# Minibinder design against a MOR2-PAG1_N domain-containing protein

The target is a MOR2-PAG1_N domain-containing protein from Rhabditomorpha.

Target sequence: MDVDLASVEVVFAQKLACGEPATRQRALRVLHDWIREQSAKKPFDDSDLMRLCKGLHYVMWMQDKMILQEELADRIGGLINIFTSEEEKVKFVACFLKSLSNEWPHIDRWRMDKFLMEVRRMVRACFTHLASLKWKKEVRDEYWAVFRKTTISADKSFNEALKFHFASILLDELDAAGGLTKNRRLHA

Starting binder: MNDFEKNFAYVFKYLLEKWAETGDPKYAKELERMYRYGKKLGEEYPGLRELFEKFEKEKEKRK

Backbone model:
Amino acid sequence: MDVDLASVEVVFAQKLACGEPATRQRALRVLHDWIREQSAKKPFDDSDLMRLCKGLHYVMWMQDKMILQEELADRIGGLINIFTSEEEKVKFVACFLKSLSNEWPHIDRWRMDKFLMEVRRMVRACFTHLASLKWKKEVRDEYWAVFRKTTISADKSFNEALKFHFASILLDELDAAGGLTKNRRLHA
Amino acid sequence: MNDFEKNFAYVFKYLLEKWAETGDPKYAKELERMYRYGKKLGEEYPGLRELFEKFEKEKEKRK
Repeated sequence: MDVDLASVEVVFAQKLACGEPATRQRALRVLHDWIREQSAKKPFDDSDLMRLCKGLHYVMWMQDKMILQEELADRIGGLINIFTSEEEKVKFVACFLKSLSNEWPHIDRWRMDKFLMEVRRMVRACFTHLASLKWKKEVRDEYWAVFRKTTISADKSFNEALKFHFASILLDELDAAGGLTKNRRLHA
Repeated sequence: MNDFEKNFAYVFKYLLEKWAETGDPKYAKELERMYRYGKKLGEEYPGLRELFEKFEKEKEKRK
């Protein structure tokens, strides 16, 4: 498949970003079903996930209404729950952050805020997922390893605005998800 | 150092390095927020003390 088959994906992405609620919900259900079926058959690899994240970037790029941007960001973060394996979930988050870092130089100034919000909602989704697993050490360490390779990396090639943004939201999102409890079960 | 101290330290070190390099007050602002959280938690996490001392020294240097 090549750029010409991207026109089918573009139409689907337009449905995910359209103003009509029923159309968006149907497109989301199709996306969920596709991910669930493919993940059950064969785990998504890095290449598959980078392609998916690039398409999702285009959906957010097209969305101009702020309240719908927030809805979309939460639904994209919610995709974590659709993949069958924890390995796929972790790779999806890594690919999401890497894809956004790669695209950042091409994002104009007036679009930056929605992508910063999108990152915050993805981080929230990660911590919500970890909280549902009672912050099981083996799983949470995988997500922190992703962050140490991306948003808190010494790697100068990873986008600096995303590093700062992550630092600025981290404690608030951990606190909201219960990761900073006083009962000595700090989960971060 | 437990896992929280380690991860907190990674973020705090990043912000310290950037503030030292740039002088941009946005980094100092976030460092102060993290310091307040970490100070409350630092009674339970002594491994953060050295980082907090570095932050205090950098603040003094920039007066």

All structures here are computed models, and every binding outcome is a prediction drawn from them rather than a measurement.

## The faces of helices 1 and 2

Y10W, in the binder's first helix, is predicted to impair binding, so the starting sequence remains the working design. Tyrosine lies against target R148, and so does tryptophan. An aromatic ring is a reasonable partner for arginine, but the larger one finds no additional partner and may be harder to accommodate.

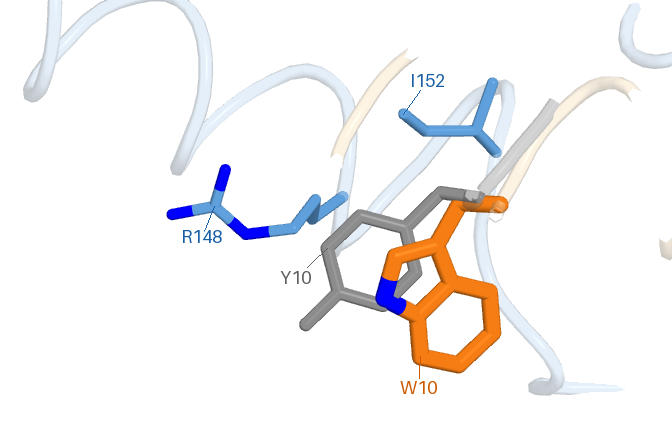
Y10W beside target R148 and I152, with the old side chain gray, the new one orange and target residues blue. In every panel, a dashed line is a polar contact in that particular model; some don't hold up in repeat predictions, and the text doesn't count them.

Y10L+K26Q+R33P scores far below the working design and yields no reliable model of the complex. The substitutions replace the binder's contacts with target R148 (from Y10) and F164 (from K26), along with R33, which forms a salt bridge to target D172 and a hydrogen bond to the S168 backbone. Proline can make neither bond and tends to break helices, making it a likely suspect, though its effect is not isolated.

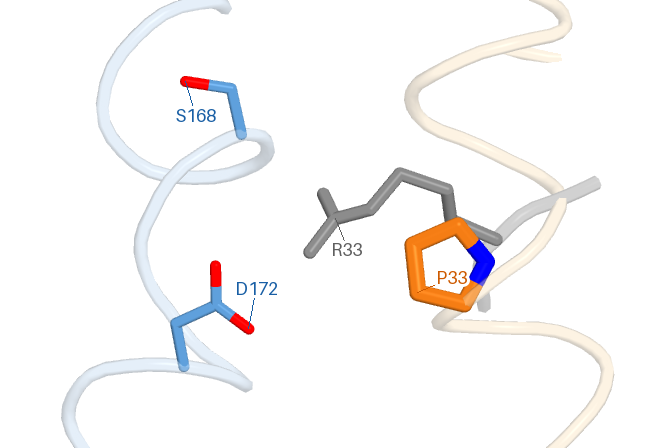
R33P with target S168 and D172.

With V11L+K18N+K26M, the modelled interaction gets much weaker and the binder's placement becomes uncertain. Binder V11 normally nestles among target I152, A167 and L170, where a longer leucine might be crowded. Asparagine gives up the charge that pairs K18 with target E160, and methionine removes the charge of K26 beside target F164. Any of these could contribute.

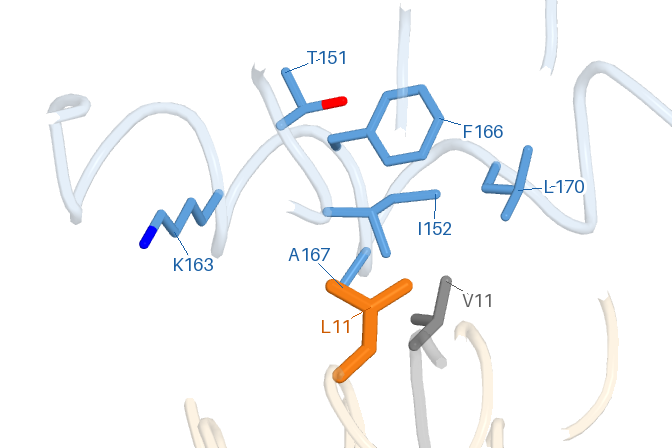
V11L among target T151, I152, K163, F166, A167 and L170.

F4M+R33A+E44V is expected to hurt badly, and no dependable binding mode emerges. In the working design, F4 rests on target L180, R33 bonds to target S168 and D172, and E44 has no consistent partner. Methionine keeps position 4 hydrophobic, whereas alanine cannot replace arginine's polar bonds. That loss is a plausible cause, although the substitutions cannot be judged separately.

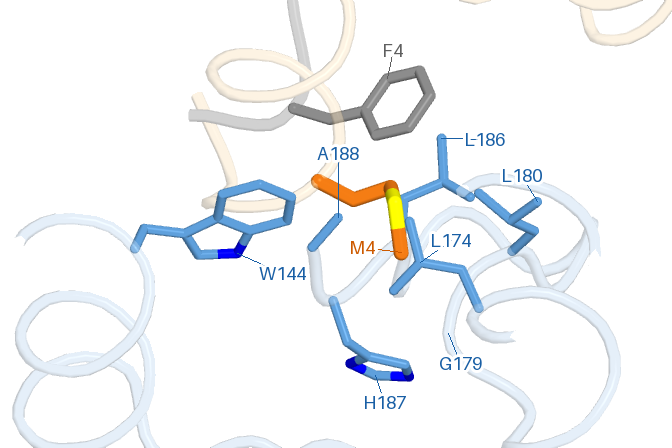
F4M, overlaid on the earlier design's pose, near target W144, L174, L180, L186 and A188.

## Target L171 and the polar contacts

Y37L, in helix 2, is predicted to impair binding severely. The binder's tyrosine covers target L171, and with leucine the complex cannot be modelled with confidence. Hydrophobic character alone is evidently insufficient here. The ring's reach, its flat surface or its hydroxyl may be what counts.

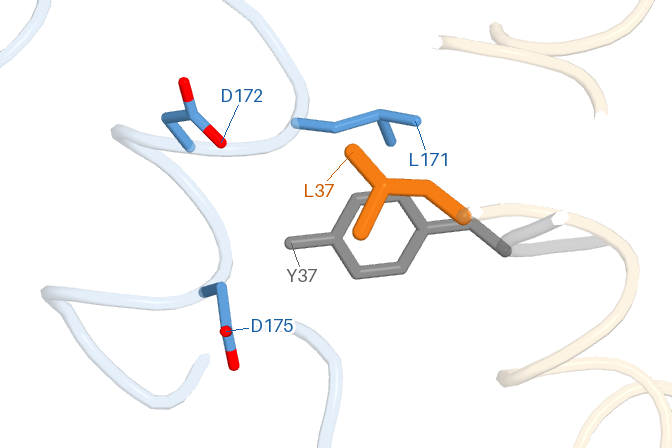
Y37L with target L171, D172 and D175.

The mutant N7F+V11I+K18H scores far below the working design. Binder N7 touches target W144 and donates or accepts a hydrogen bond at R148. F7 loses that bond while spreading across target W144, F147, I152, F166 and L170. Meanwhile, I11 keeps target I152 and A167 but loses L170, H18 only grazes target E160, and binder D3 loses its salt bridge to target R140. The wider hydrophobic contact apparently fails to offset these losses.

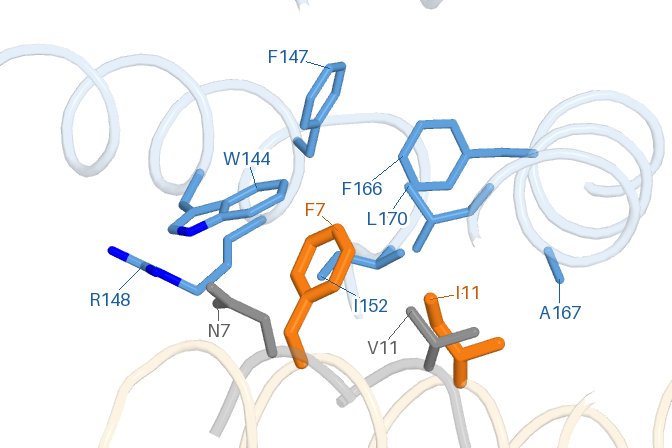
N7F and V11I among target W144, F147, R148, I152, F166, A167 and L170.

K18Y on its own makes the modelled interaction much weaker, leaving no trustworthy placement for the binder. The lysine in helix 1 forms a salt bridge with target E160, which neutral tyrosine cannot reproduce. The asparagine and histidine mutants also lack a dependable positive charge here, so the charge pair probably matters.

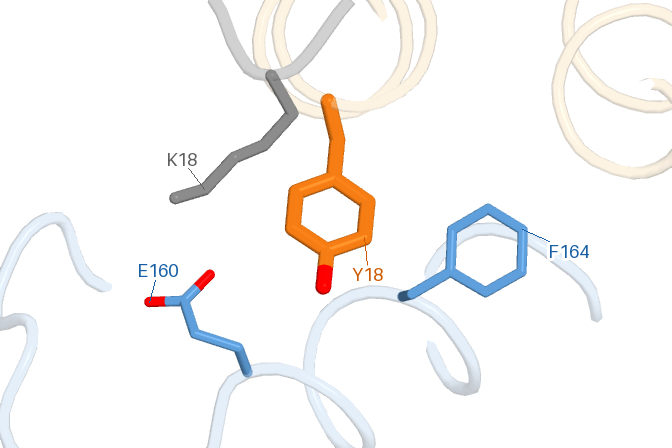
K18Y beside target E160 and F164.

R33E is expected to hurt greatly, and the model settles on no clear arrangement. Glutamate would put a negative charge near target D172 where arginine offered a positive one, and it cannot donate a hydrogen bond to the S168 backbone. Repulsion may add to the damage, but the loss of arginine's bonds is what this mutant shares with those carrying proline or alanine.

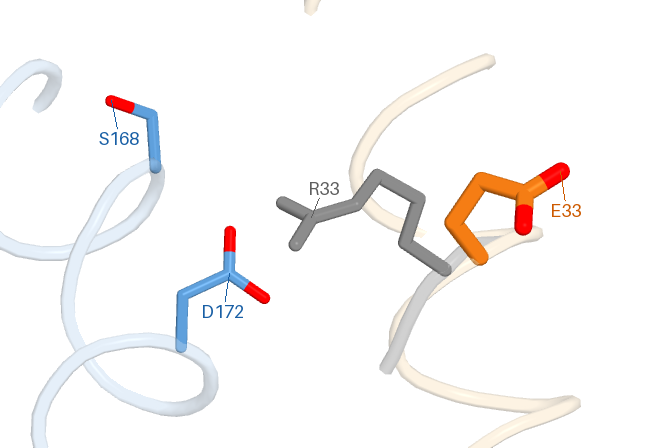
R33E, overlaid on the earlier design's pose, with target S168 and D172.

## Aromatic side chains along the interface

F4D+Y14W+K26N is predicted to impair binding sharply. Binder position 4 trades its hydrophobic contact with target L180 for a salt bridge to R140. W14 still leans on target K163 but loses the tyrosine's hydrogen bond to E160, while N26 stays against target F164. The binder also shifts, bringing its L41 onto target K182. The new contacts seem poor compensation for the old ones, though no single substitution can be blamed.

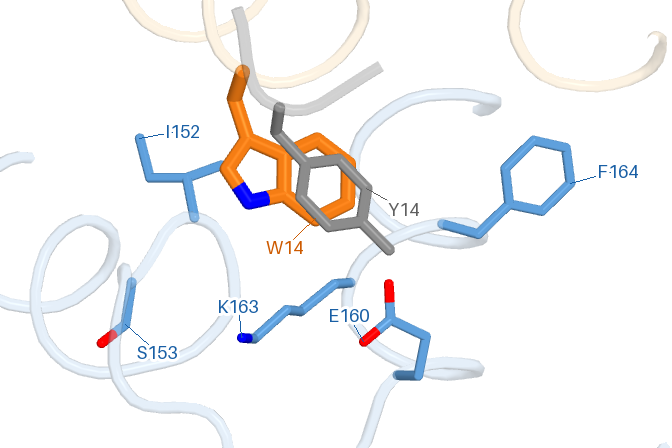
Y14W among target I152, S153, E160, K163 and F164.

Y37T scores far below the working design, with no well-defined complex. Threonine retains a hydroxyl, but it is much shorter than tyrosine and less suited to a helix. Together with Y37L, this suggests that the binder needs a long, broad side chain over target L171.

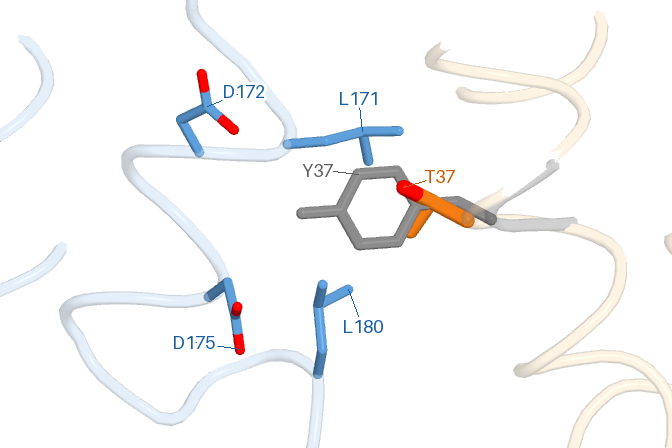
Y37T near target L171, D172, D175 and L180.

The modelled interaction gets far weaker with D3Q+F4M+Y27E, and the binder's position is unresolved. D3 forms salt bridges with target K137 and R140, although it also sits near the like-charged D141. F4 contacts target L180, and Y27 contacts target F164. The mutant removes both rings and places a carboxylate where one of them met a hydrophobic partner. That is an unpromising exchange, but each substitution's share is unknown.

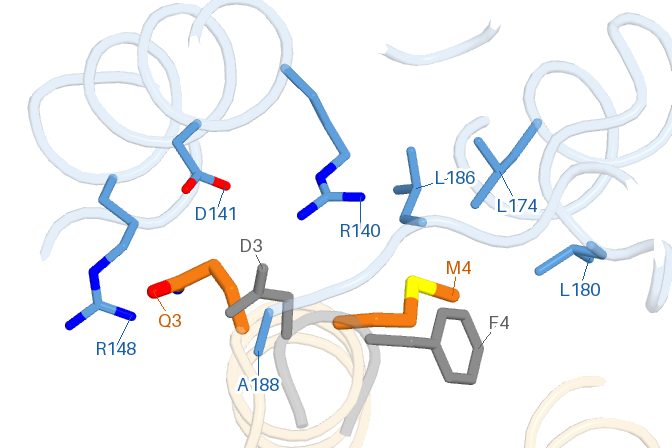
F4M and D3Q near target R140, D141, R148, L174, L180, L186 and A188.

## The binder's loop, helix 3 and the W144 patch

Y45M is predicted to improve binding, and this mutant becomes the working design. The position lies in the loop after helix 2, where neither tyrosine nor methionine touches the target consistently. Elsewhere, binder L15 gains contact with target F164 and binder V11 loses contact with target L170. A small adjustment in how the helices sit is possible, but the contacts do not explain the gain.

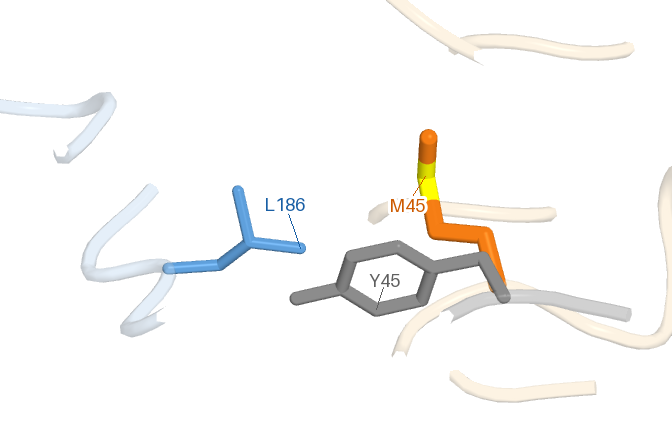
Y45M with target L186.

N7S, made on this new background, is expected to hurt substantially. Serine still touches target W144 but loses asparagine's hydrogen bond to R148, and binder D3 loses its salt bridge to target K137. The shorter side chain probably cannot reach the arginine. Since F7 also lacks this bond, the amide appears to be a valuable anchor for helix 1.

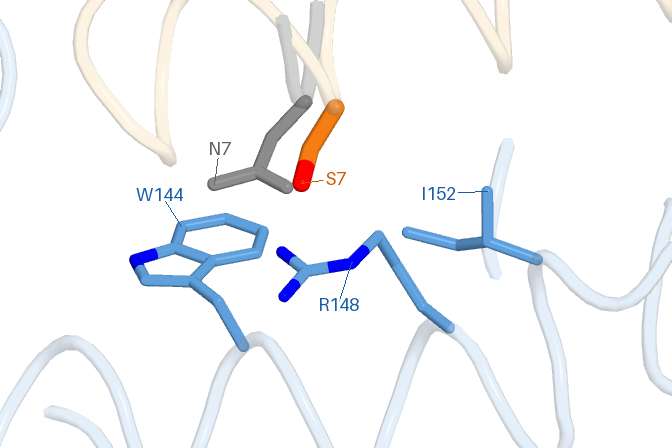
N7S with target W144, R148 and I152.

L48F scores below the working design. The position is in the binder's third helix, and neither side chain makes lasting contact with the target. The bulkier ring might disturb the binder's own packing, but the interface offers no direct explanation.

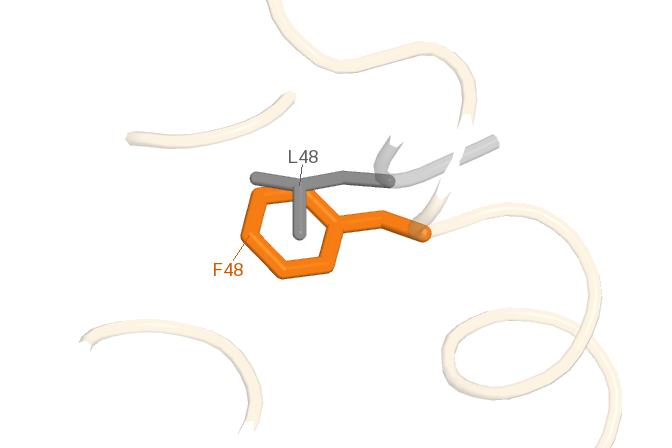
L48F, with no target residue near enough to be drawn.

## Around target F164 and R148

With K26Y, the modelled interaction gets much weaker and the binding mode is left in doubt. The binder's lysine lies against target F164, an arrangement that its flexible hydrocarbon stem and positive tip both suit. An aromatic partner might seem equally suitable, but binder Y27 and E30 already contact this ring, and there may be little room for another rigid group.

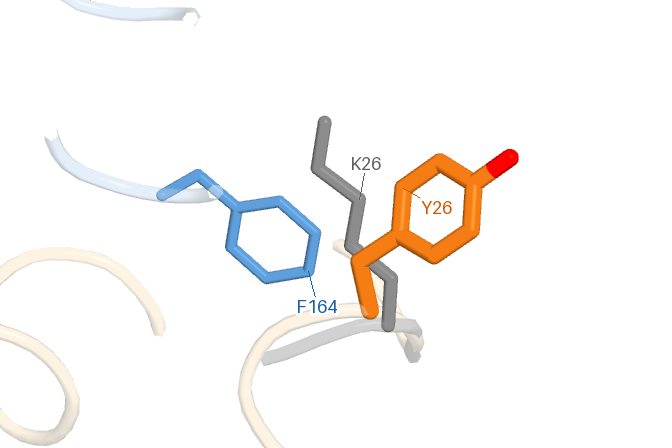
K26Y, overlaid on the earlier design's pose, beside target F164.

Y10H leaves predicted binding essentially unchanged and is not carried forward. In the current working design, Y10 touches both target R148 and I152, and histidine keeps both contacts. The position seems to tolerate a smaller ring better than the larger tryptophan, with no evident need for the tyrosine hydroxyl.

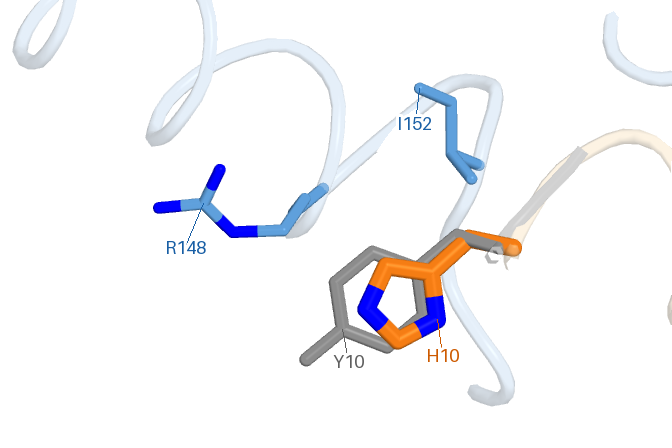
Y10H beside target R148 and I152.

D3S+F8M+Y10I is expected to help, and it becomes the working design, with Y45M retained. Binder F8 only brushes target L171, whereas the flexible M8 settles against target W144 and L170. I10 preserves the contacts with target R148 and I152. S3 gives up a salt bridge to target K137 but also removes a negative charge near D141, and it makes only glancing contact with R140 and D141. Binder Y14 additionally gains target F164. Better hydrophobic fit and less repulsion are both plausible reasons, and the credit belongs to the combination.

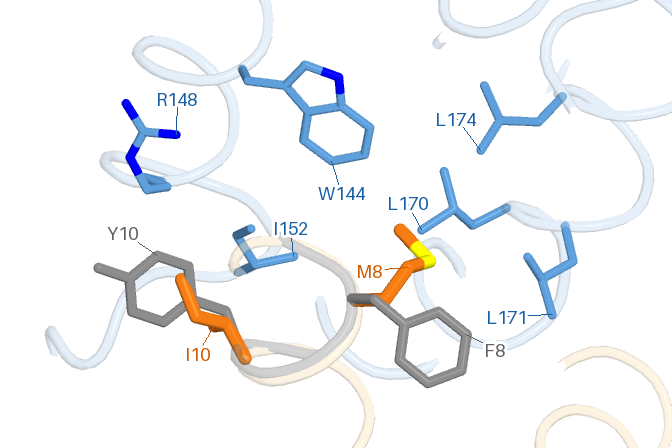
Y10I and F8M among target W144, R148, I152, L170, L171 and L174.

Y27I is predicted to impair binding severely. Isoleucine still touches target F164, but other contacts rearrange. Binder K26 loses F164, M8 loses target W144, and F4 loses target A188, while binder N2, V11 and R33 gain target H187, L170 and L171, respectively. The tyrosine ring may hold the helices in a position that a short, branched side chain cannot maintain.

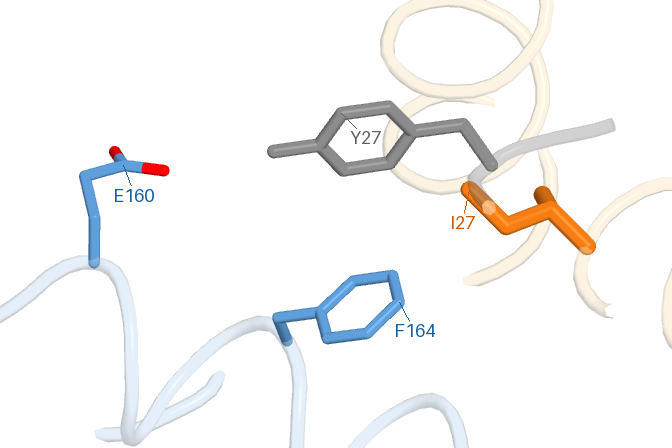
Y27I beside target E160 and F164.

## The whole complex

The best design carries D3S+F8M+Y10I+Y45M. It scores far above the starting binder, and its interface is modelled with confidence.

Final binder: MNSFEKNMAIVFKYLLEKWAETGDPKYAKELERMYRYGKKLGEEMPGLRELFEKFEKEKEKRK

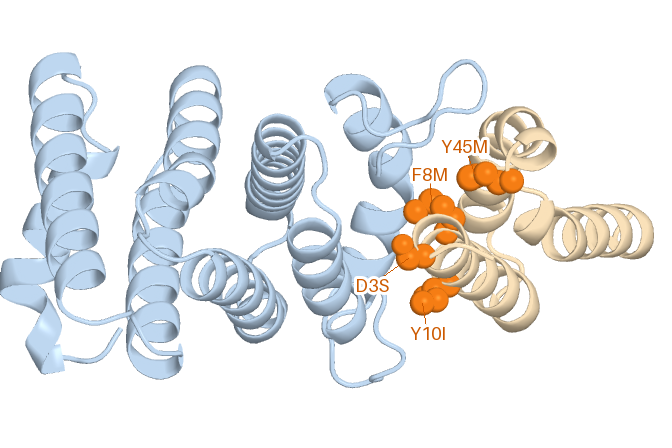
The final complex, with the target pale blue, the binder pale orange and the side chains that differ from the start shown as orange spheres.

## What the target wants from a binder

The predictions favor two helices that cover a hydrophobic surface and pair with the charges around it. On binder helix 1, F4 lies against target L174, L180, L186 and A188, M8 against W144 and L170, and V11 and L15 against A167. Hydrophobic side chains suit these positions, although none is tested alone. On helix 2, M34 and Y37 cover target L171, and Y37 also hydrogen-bonds to D172 in the final model. Target F164 is surrounded by binder Y14, L15, K26, Y27 and E30. Single substitutions support keeping tyrosine at 27 and 37, and lysine rather than tyrosine at 26.

The favored polar anchors are binder N7 for target R148, K18 for target E160, and R33 for target D172 and the S168 backbone. A single substitution at each is predicted to be very costly. Binder Y14 also hydrogen-bonds to target E160, and E44 reaches the target R184 backbone in the final model, but their individual value is untested.

Binder position 10 is more permissive: tyrosine and histidine score alike, and isoleucine works within the favored combination, as does serine at position 3. Methionine is favored over tyrosine at loop position 45 despite having no consistent target contact.

The predictions argue against neutralizing or reversing the charges at binder positions 18 and 33, shortening N7, replacing the rings at 27 and 37 with smaller side chains, and adding aromatic bulk at 10, 26 or 48.